Substitutions in a minibinder against a bacterial archease domain-containing protein

The starting design was a 65-residue minibinder that laid two helices against a bacterial archease domain-containing protein. All structures and outcomes described here were predicted by computation, and none was measured in an experiment.

Target sequence: MTARPGAGHRSVAHTADLRIEAWAPTRQRCIAEAVHGMVDSFADAQLPSPDTTVECAVAGERDEDLLVGVLDEVIYRMETRGELPVATEVSPTAKGVRVRFRMVDSAAVVSTGSVPKAVSLHELRIAPHADGWSCSVTIDV

Starting design: QIERFIRRLLFLLRRFLRRVERVLRGRREREGGEESDEEAREEIEEALHLFIIQVARAIEQFLNQ

Helix 1 of the binder presented an arginine-rich face. Binder R8, R14, R15 and R19 formed salt bridges along an acidic target helix bearing D72, E73 and E79, and binder R7 and F11 rested on the same helix. Binder R4 lay near target R81, while binder R18 and R22 reached the region around target K117, S120 and D140. From helix 2, L50 lay against target D65, V68 and L121, and Q54 hydrogen-bonded to target D72. Binder E46 and E60 paired with target R62 and K95, respectively. Each step made one substitution in the binder, always starting from the best design so far.

Step 1. R to Y at position 19 was predicted to weaken binding greatly. The arginine, on helix 1, had formed a salt bridge with target D72, hydrogen-bonded to the backbone of target V119 and lain against target L121. The variant could not be placed reliably on the target. A neutral, rigid ring probably could not bridge an acid and a backbone group as arginine had, and R19 was retained.

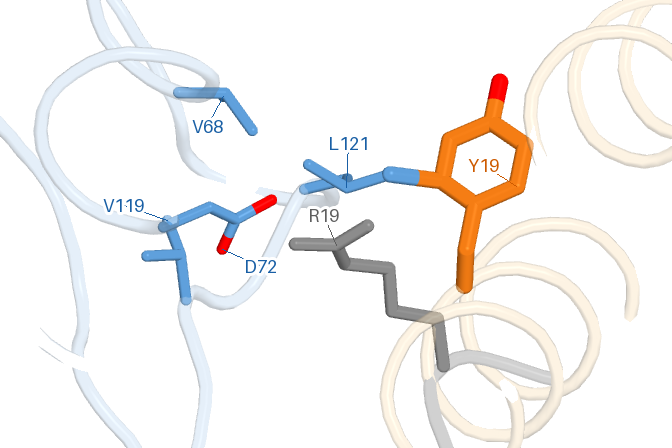
R to Y at binder position 19 near target V68, D72, V119 and L121, with the old side chain in gray, the new one in orange and target residues in blue. The close-ups each come from a single predicted structure, whose polar contacts are dashed; some don't hold up in repeat predictions, and the text doesn't count them.

Step 2. With R to Y at position 8, predicted affinity fell. Binder R8 had paired with target E73 while resting against target Y76, and no dependable binding arrangement emerged for the variant. Tyrosine could in principle pack against another aromatic ring, but it offered no positive charge to E73, which may account for the loss. The substitution was dropped.

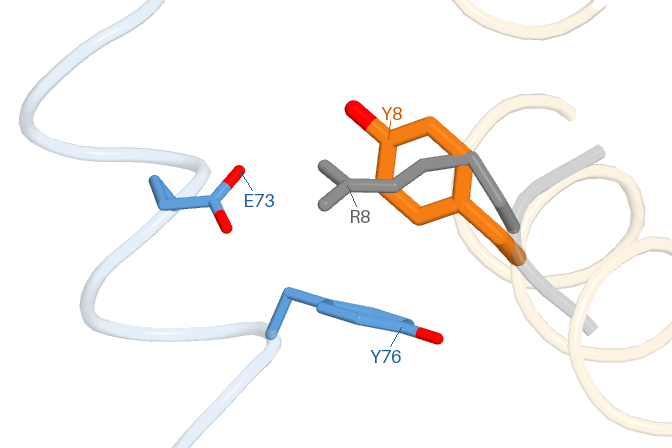
R to Y at binder position 8, with target E73 and Y76.

Step 3. Q to K at position 54 lowered predicted affinity sharply. The glutamine had reached from helix 2 to hydrogen-bond with target D72, and the variant's position on the target was uncertain. Lysine might seem a natural partner for an aspartate, but binder R19 already engaged D72. Another positive charge may have crowded the site, or lysine may have lacked the amide's geometry. Q54 stayed.

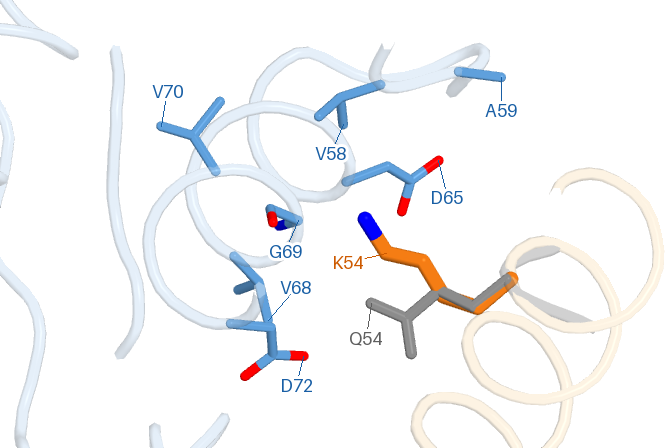
Q to K at binder position 54, laid onto the earlier design's pose, with target residues including D65, V68, G69 and D72.

Step 4. Predicted affinity fell with R to N at position 7. Binder R7 had leaned on target T80 without forming a salt bridge, which suggested that its length was useful. The much shorter asparagine may have fallen short of that surface, although the modelled complex was too uncertain to show this. The starting design remained the best so far.

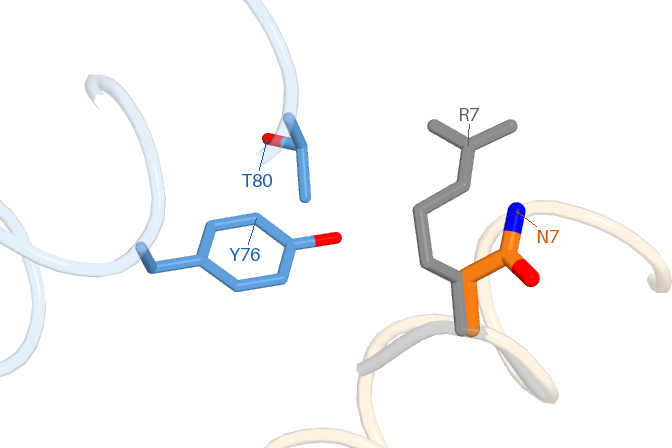
R to N at binder position 7, overlaid on the earlier design's pose, with target Y76 and T80.

Step 5. R to E at position 18 was predicted to weaken binding and was not kept. The arginine had occupied a site of mixed charge, lying against the like-charged target K117 while forming a salt bridge with target D140. The variant had no well-defined placement. Glutamate could have suited K117, but it probably turned the attraction to D140 into repulsion.

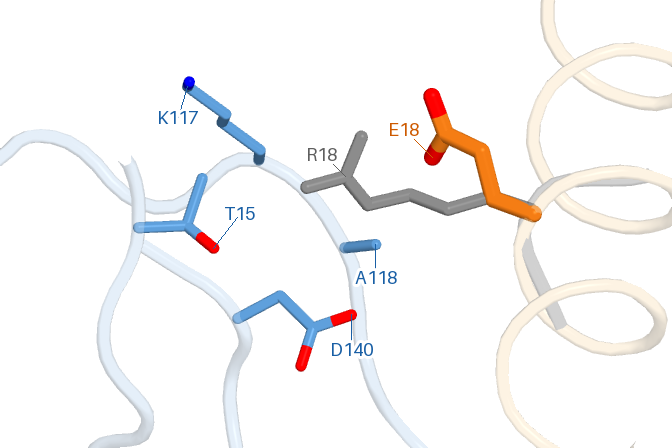
R to E at binder position 18, with target T15, K117, A118 and D140.

Step 6. After F to K at position 11, predicted affinity fell steeply. The phenylalanine ring had covered a patch formed by target D72, I75, Y76 and E79, and no trustworthy complex was obtained with lysine. Despite the nearby acids, this patch appeared to need a broad nonpolar surface that a slender, charged side chain could not supply. F11 was retained.

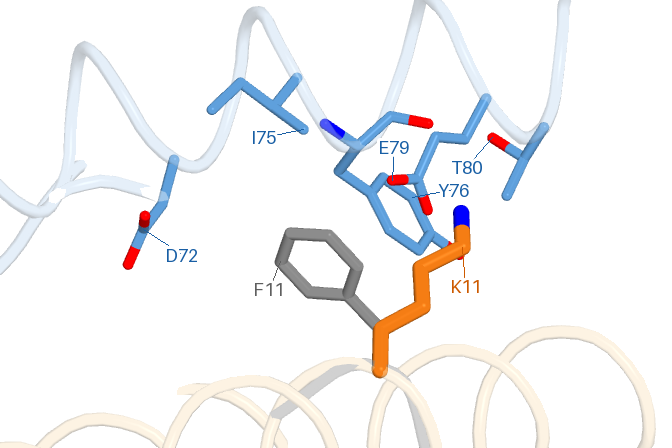
F to K at binder position 11, laid onto the earlier design's pose, with target D72, I75, Y76, E79 and T80.

Step 7. E to N at position 39 left predicted affinity essentially unchanged. Neither residue at this helix 2 position made a persistent contact with the target, so removing the charge presumably mattered little to the interface. The substitution was not carried forward.

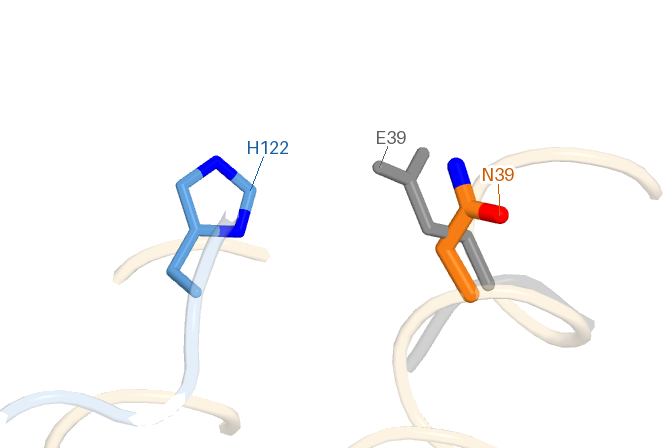
E to N at binder position 39, with target H122.

Step 8. With R to E at position 4, predicted affinity rose sharply. The arginine had placed a positive charge close to target R81, whereas the glutamate only grazed target Y76 and R81. Elsewhere, binder R14 lost its salt bridge with target E79. Because the new contacts were so light, the gain most likely came from replacing repulsion with a complementary charge, an effect that does not require tight packing. This variant became the best design so far.

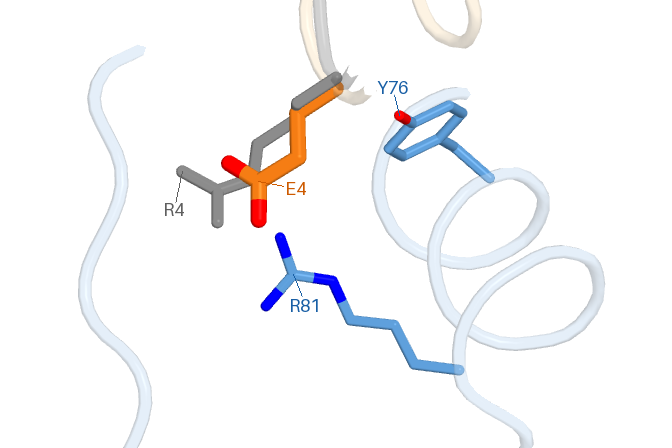
R to E at binder position 4, with target Y76 and R81.

Step 9. R to Y at position 18 was predicted to strengthen binding. The arginine's contact with target K117 and its salt bridge with target D140 gave way to tyrosine packing against target A118 and D140. Taken with step 5, this suggested that a site flanked by opposite charges was better served by a neutral ring than by either charge. Y18 was carried forward together with E4.

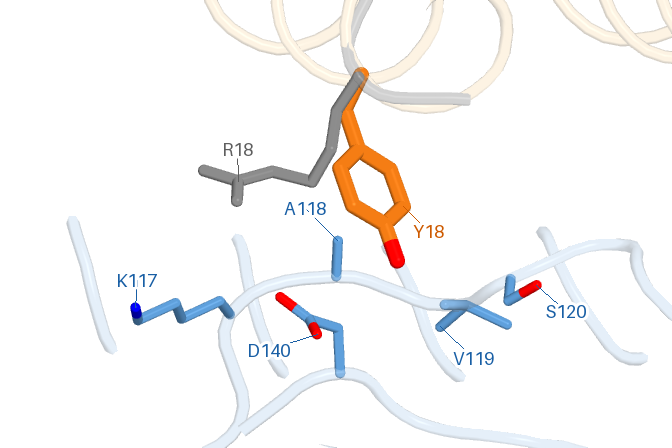
R to Y at binder position 18, with target K117, A118, V119, S120 and D140.

Step 10. R to P at position 8 caused a large fall in predicted affinity. It removed the side chain that had paired with target E73 and lain along target Y76, and the binder no longer settled convincingly on the target. Proline also lacks the backbone amide hydrogen needed within a helix, so it may have distorted helix 1 as well. The variant was discarded.

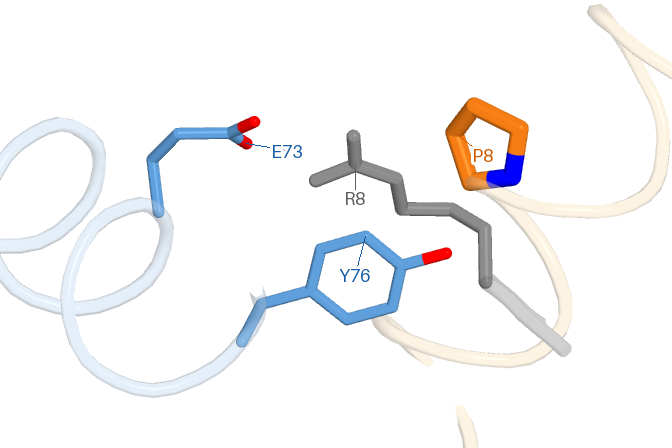
R to P at binder position 8, with target E73 and Y76.

Step 11. Predicted affinity held about level with R to F at position 15. The arginine had formed a salt bridge with target E79 and touched target A118, while the phenylalanine lay on target D72 and I75. Binder F11 lost its contacts with those same residues and met target T80, and binder R14 gained a hydrogen bond to the backbone of target K117. The new ring seemed mainly to take over surface that was already covered, so gains and losses may have cancelled. It was not adopted.

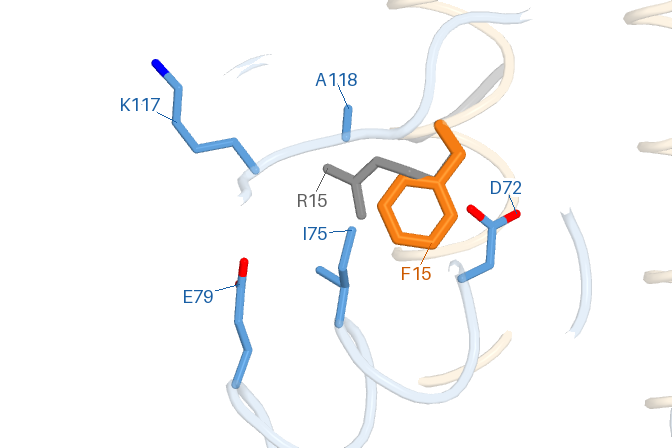
R to F at binder position 15, with target D72, I75, E79, K117 and A118.

Step 12. F to G at position 11 was predicted to weaken binding severely. In the best design so far, the ring sat on target D72, I75 and Y76; without it, the binder's placement was unreliable. Glycine left no side chain to cover the patch and may also have loosened the helix. As in step 6, the result pointed to a need for nonpolar bulk, and F11 stayed.

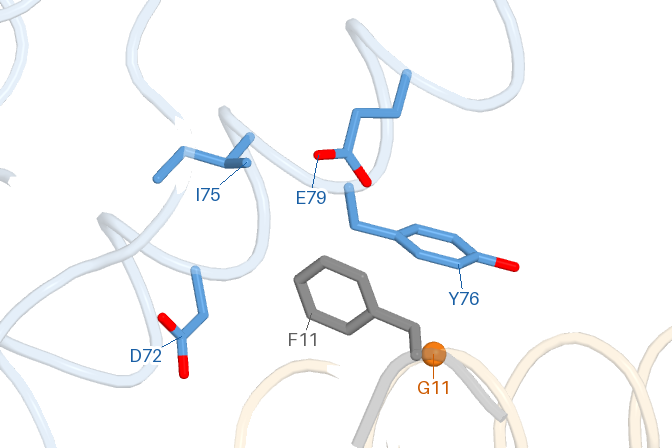
F to G at binder position 11, with target D72, I75, Y76 and E79.

Step 13. With R to V at position 8, predicted affinity fell far below that of the best design so far, which was kept. No clear binding arrangement was found. Valine had no charge for target E73 and was probably too short to replace arginine against target Y76. Its branching next to the backbone also made it a less favorable helix residue.

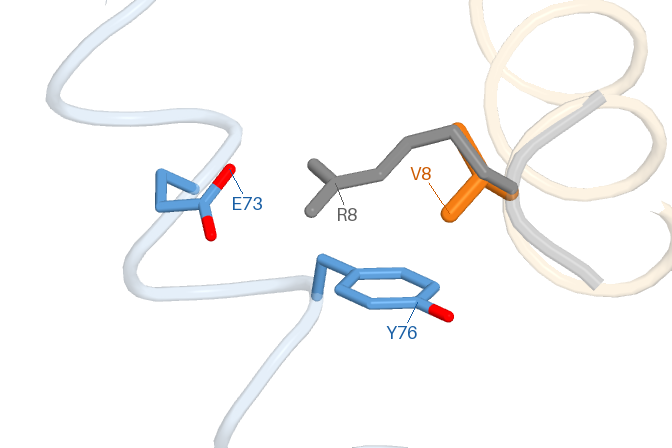
R to V at binder position 8, with target E73 and Y76.

Step 14. I to E at position 53 lowered predicted affinity. The isoleucine, on helix 2, had rested against target E61, whereas the glutamate sat close to the like-charged target D65. The salt bridge between binder E60 and target K95 was also lost. Repulsion from this acidic part of the target was the likely cause, and I53 was retained.

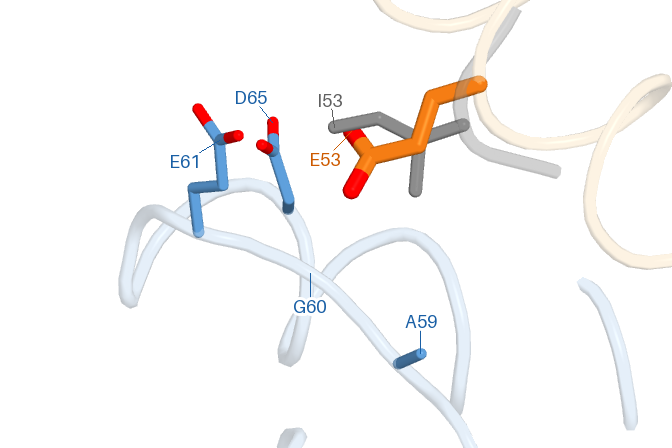
I to E at binder position 53, with target A59, G60, E61 and D65.

Step 15. R to N at position 8 was predicted to weaken binding greatly and was rejected. The variant's contacts could not be assigned with confidence. Asparagine was polar but short and uncharged, so polarity alone apparently could not stand in for arginine's pairing with target E73 and its packing along target Y76.

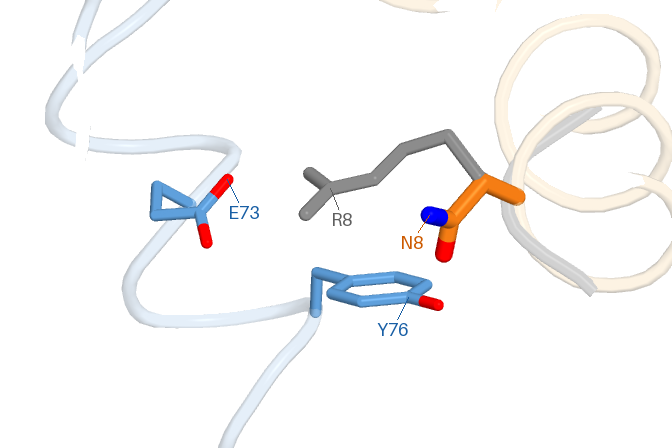
R to N at binder position 8, overlaid on the earlier design's pose, with target E73 and Y76.

Step 16. Predicted affinity rose with R to Q at position 15. Glutamine gave up the arginine's salt bridge with target E79, kept the contact with target A118 and hydrogen-bonded to the backbone of target K117. Binder E4 lost a hydrogen bond to target Y76. As in step 11, the salt bridge appeared dispensable, and a neutral amide may have engaged the backbone without bringing positive charge near the lysine. Q15 joined E4 and Y18 in the best design so far.

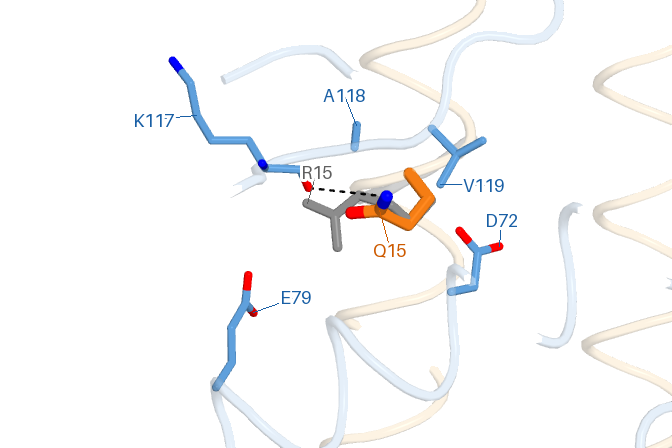
R to Q at binder position 15, with target D72, E79, K117, A118 and V119.

Step 17. R to I at position 8 reduced predicted affinity. Isoleucine preserved the packing against target Y76 but lost the salt bridge with target E73. New hydrogen bonds from binder E4 to target Y76 and from binder R57 to the backbone of target A57 did not make up the difference. Every replacement tried here had lacked a positive charge and fared worse, which implicated the pairing with E73. R8 was kept.

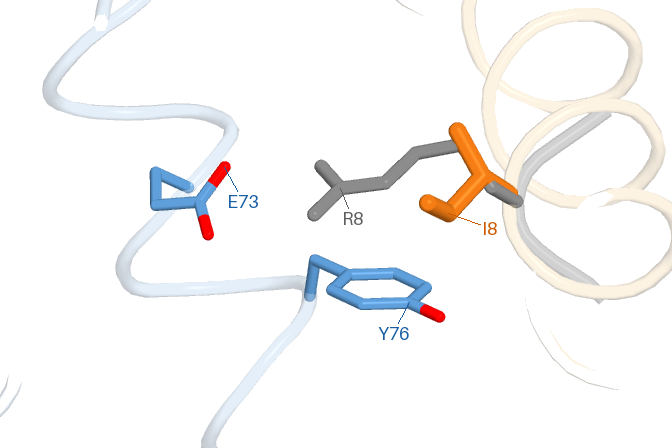
R to I at binder position 8, with target E73 and Y76.

Step 18. E to Y at position 60 made no appreciable difference to predicted affinity. The glutamate had formed a salt bridge with target K95, and the tyrosine found no lasting partner. That pairing, near the end of helix 2, apparently contributed little, as is common for salt bridges exposed to water. The best design so far was left as it was.

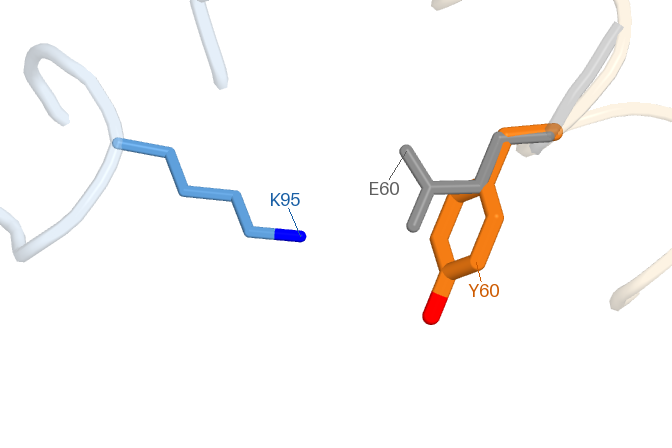
E to Y at binder position 60, with target K95.

Step 19. R to M at position 19 was predicted to weaken binding. Methionine still lay against target L121 but made neither the salt bridge with target D72 nor the hydrogen bond to the backbone of target V119. Binder E43 also lost its hydrogen bond to target H122, while binder E4 gained one to target Y76. Together with step 1, this suggested that the site needed arginine's charged, hydrogen-bonding tip as well as its packing. R19 was retained.

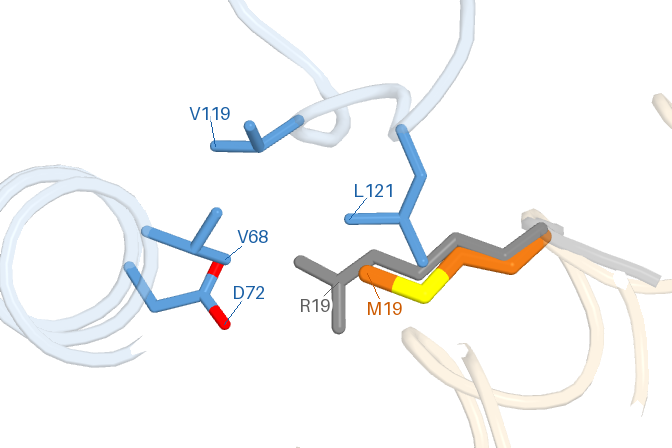
R to M at binder position 19, with target V68, D72, V119 and L121.

The best design overall was the one from step 16, which combined R to E at position 4, R to Q at position 15 and R to Y at position 18. Its predicted affinity was far above that of the starting design, and its interface was modelled with confidence. In that complex, binder E4 formed a salt bridge with target R81, binder R14 again paired with target E79, and binder Y18 lay against target K117 and A118.

Final design: QIEEFIRRLLFLLRQFLYRVERVLRGRREREGGEESDEEAREEIEEALHLFIIQVARAIEQFLNQ

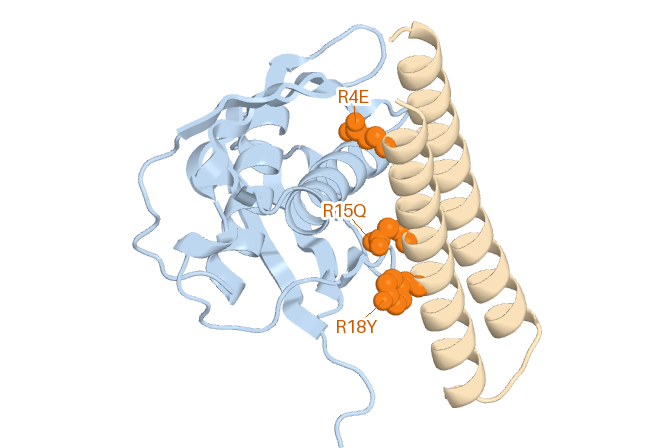
The whole final complex, with the target in pale blue, the binder in pale orange and the side chains that differ from the start as orange spheres.

Against this target, the predictions favored an interface carried by binder positions 8, 11, 19 and 54. Position 11 called for a large nonpolar side chain, here phenylalanine, over target I75 and Y76. Arginine suited positions 8 and 19, where it combined packing with salt bridges to target E73 and D72, respectively, and glutamine suited position 54 as a neutral hydrogen-bonding partner for target D72. A long side chain also seemed useful at position 7, against target T80. Binder R22 and L50 made the same contacts in the starting and final designs but were never varied, so their importance remained untested.

Near the target's basic residues, the predictions favored removing positive charge from the binder: an acid at position 4 opposite target R81, and a neutral amide at position 15 and a neutral aromatic ring at position 18 beside target K117. Positions 39 and 60 tolerated the substitutions tried. The changes predicted to be worth avoiding were loss of the ring at position 11, uncharged residues at positions 8 and 19, proline within helix 1, lysine at position 54, and acids at positions 18 and 53, close to target D140 and D65.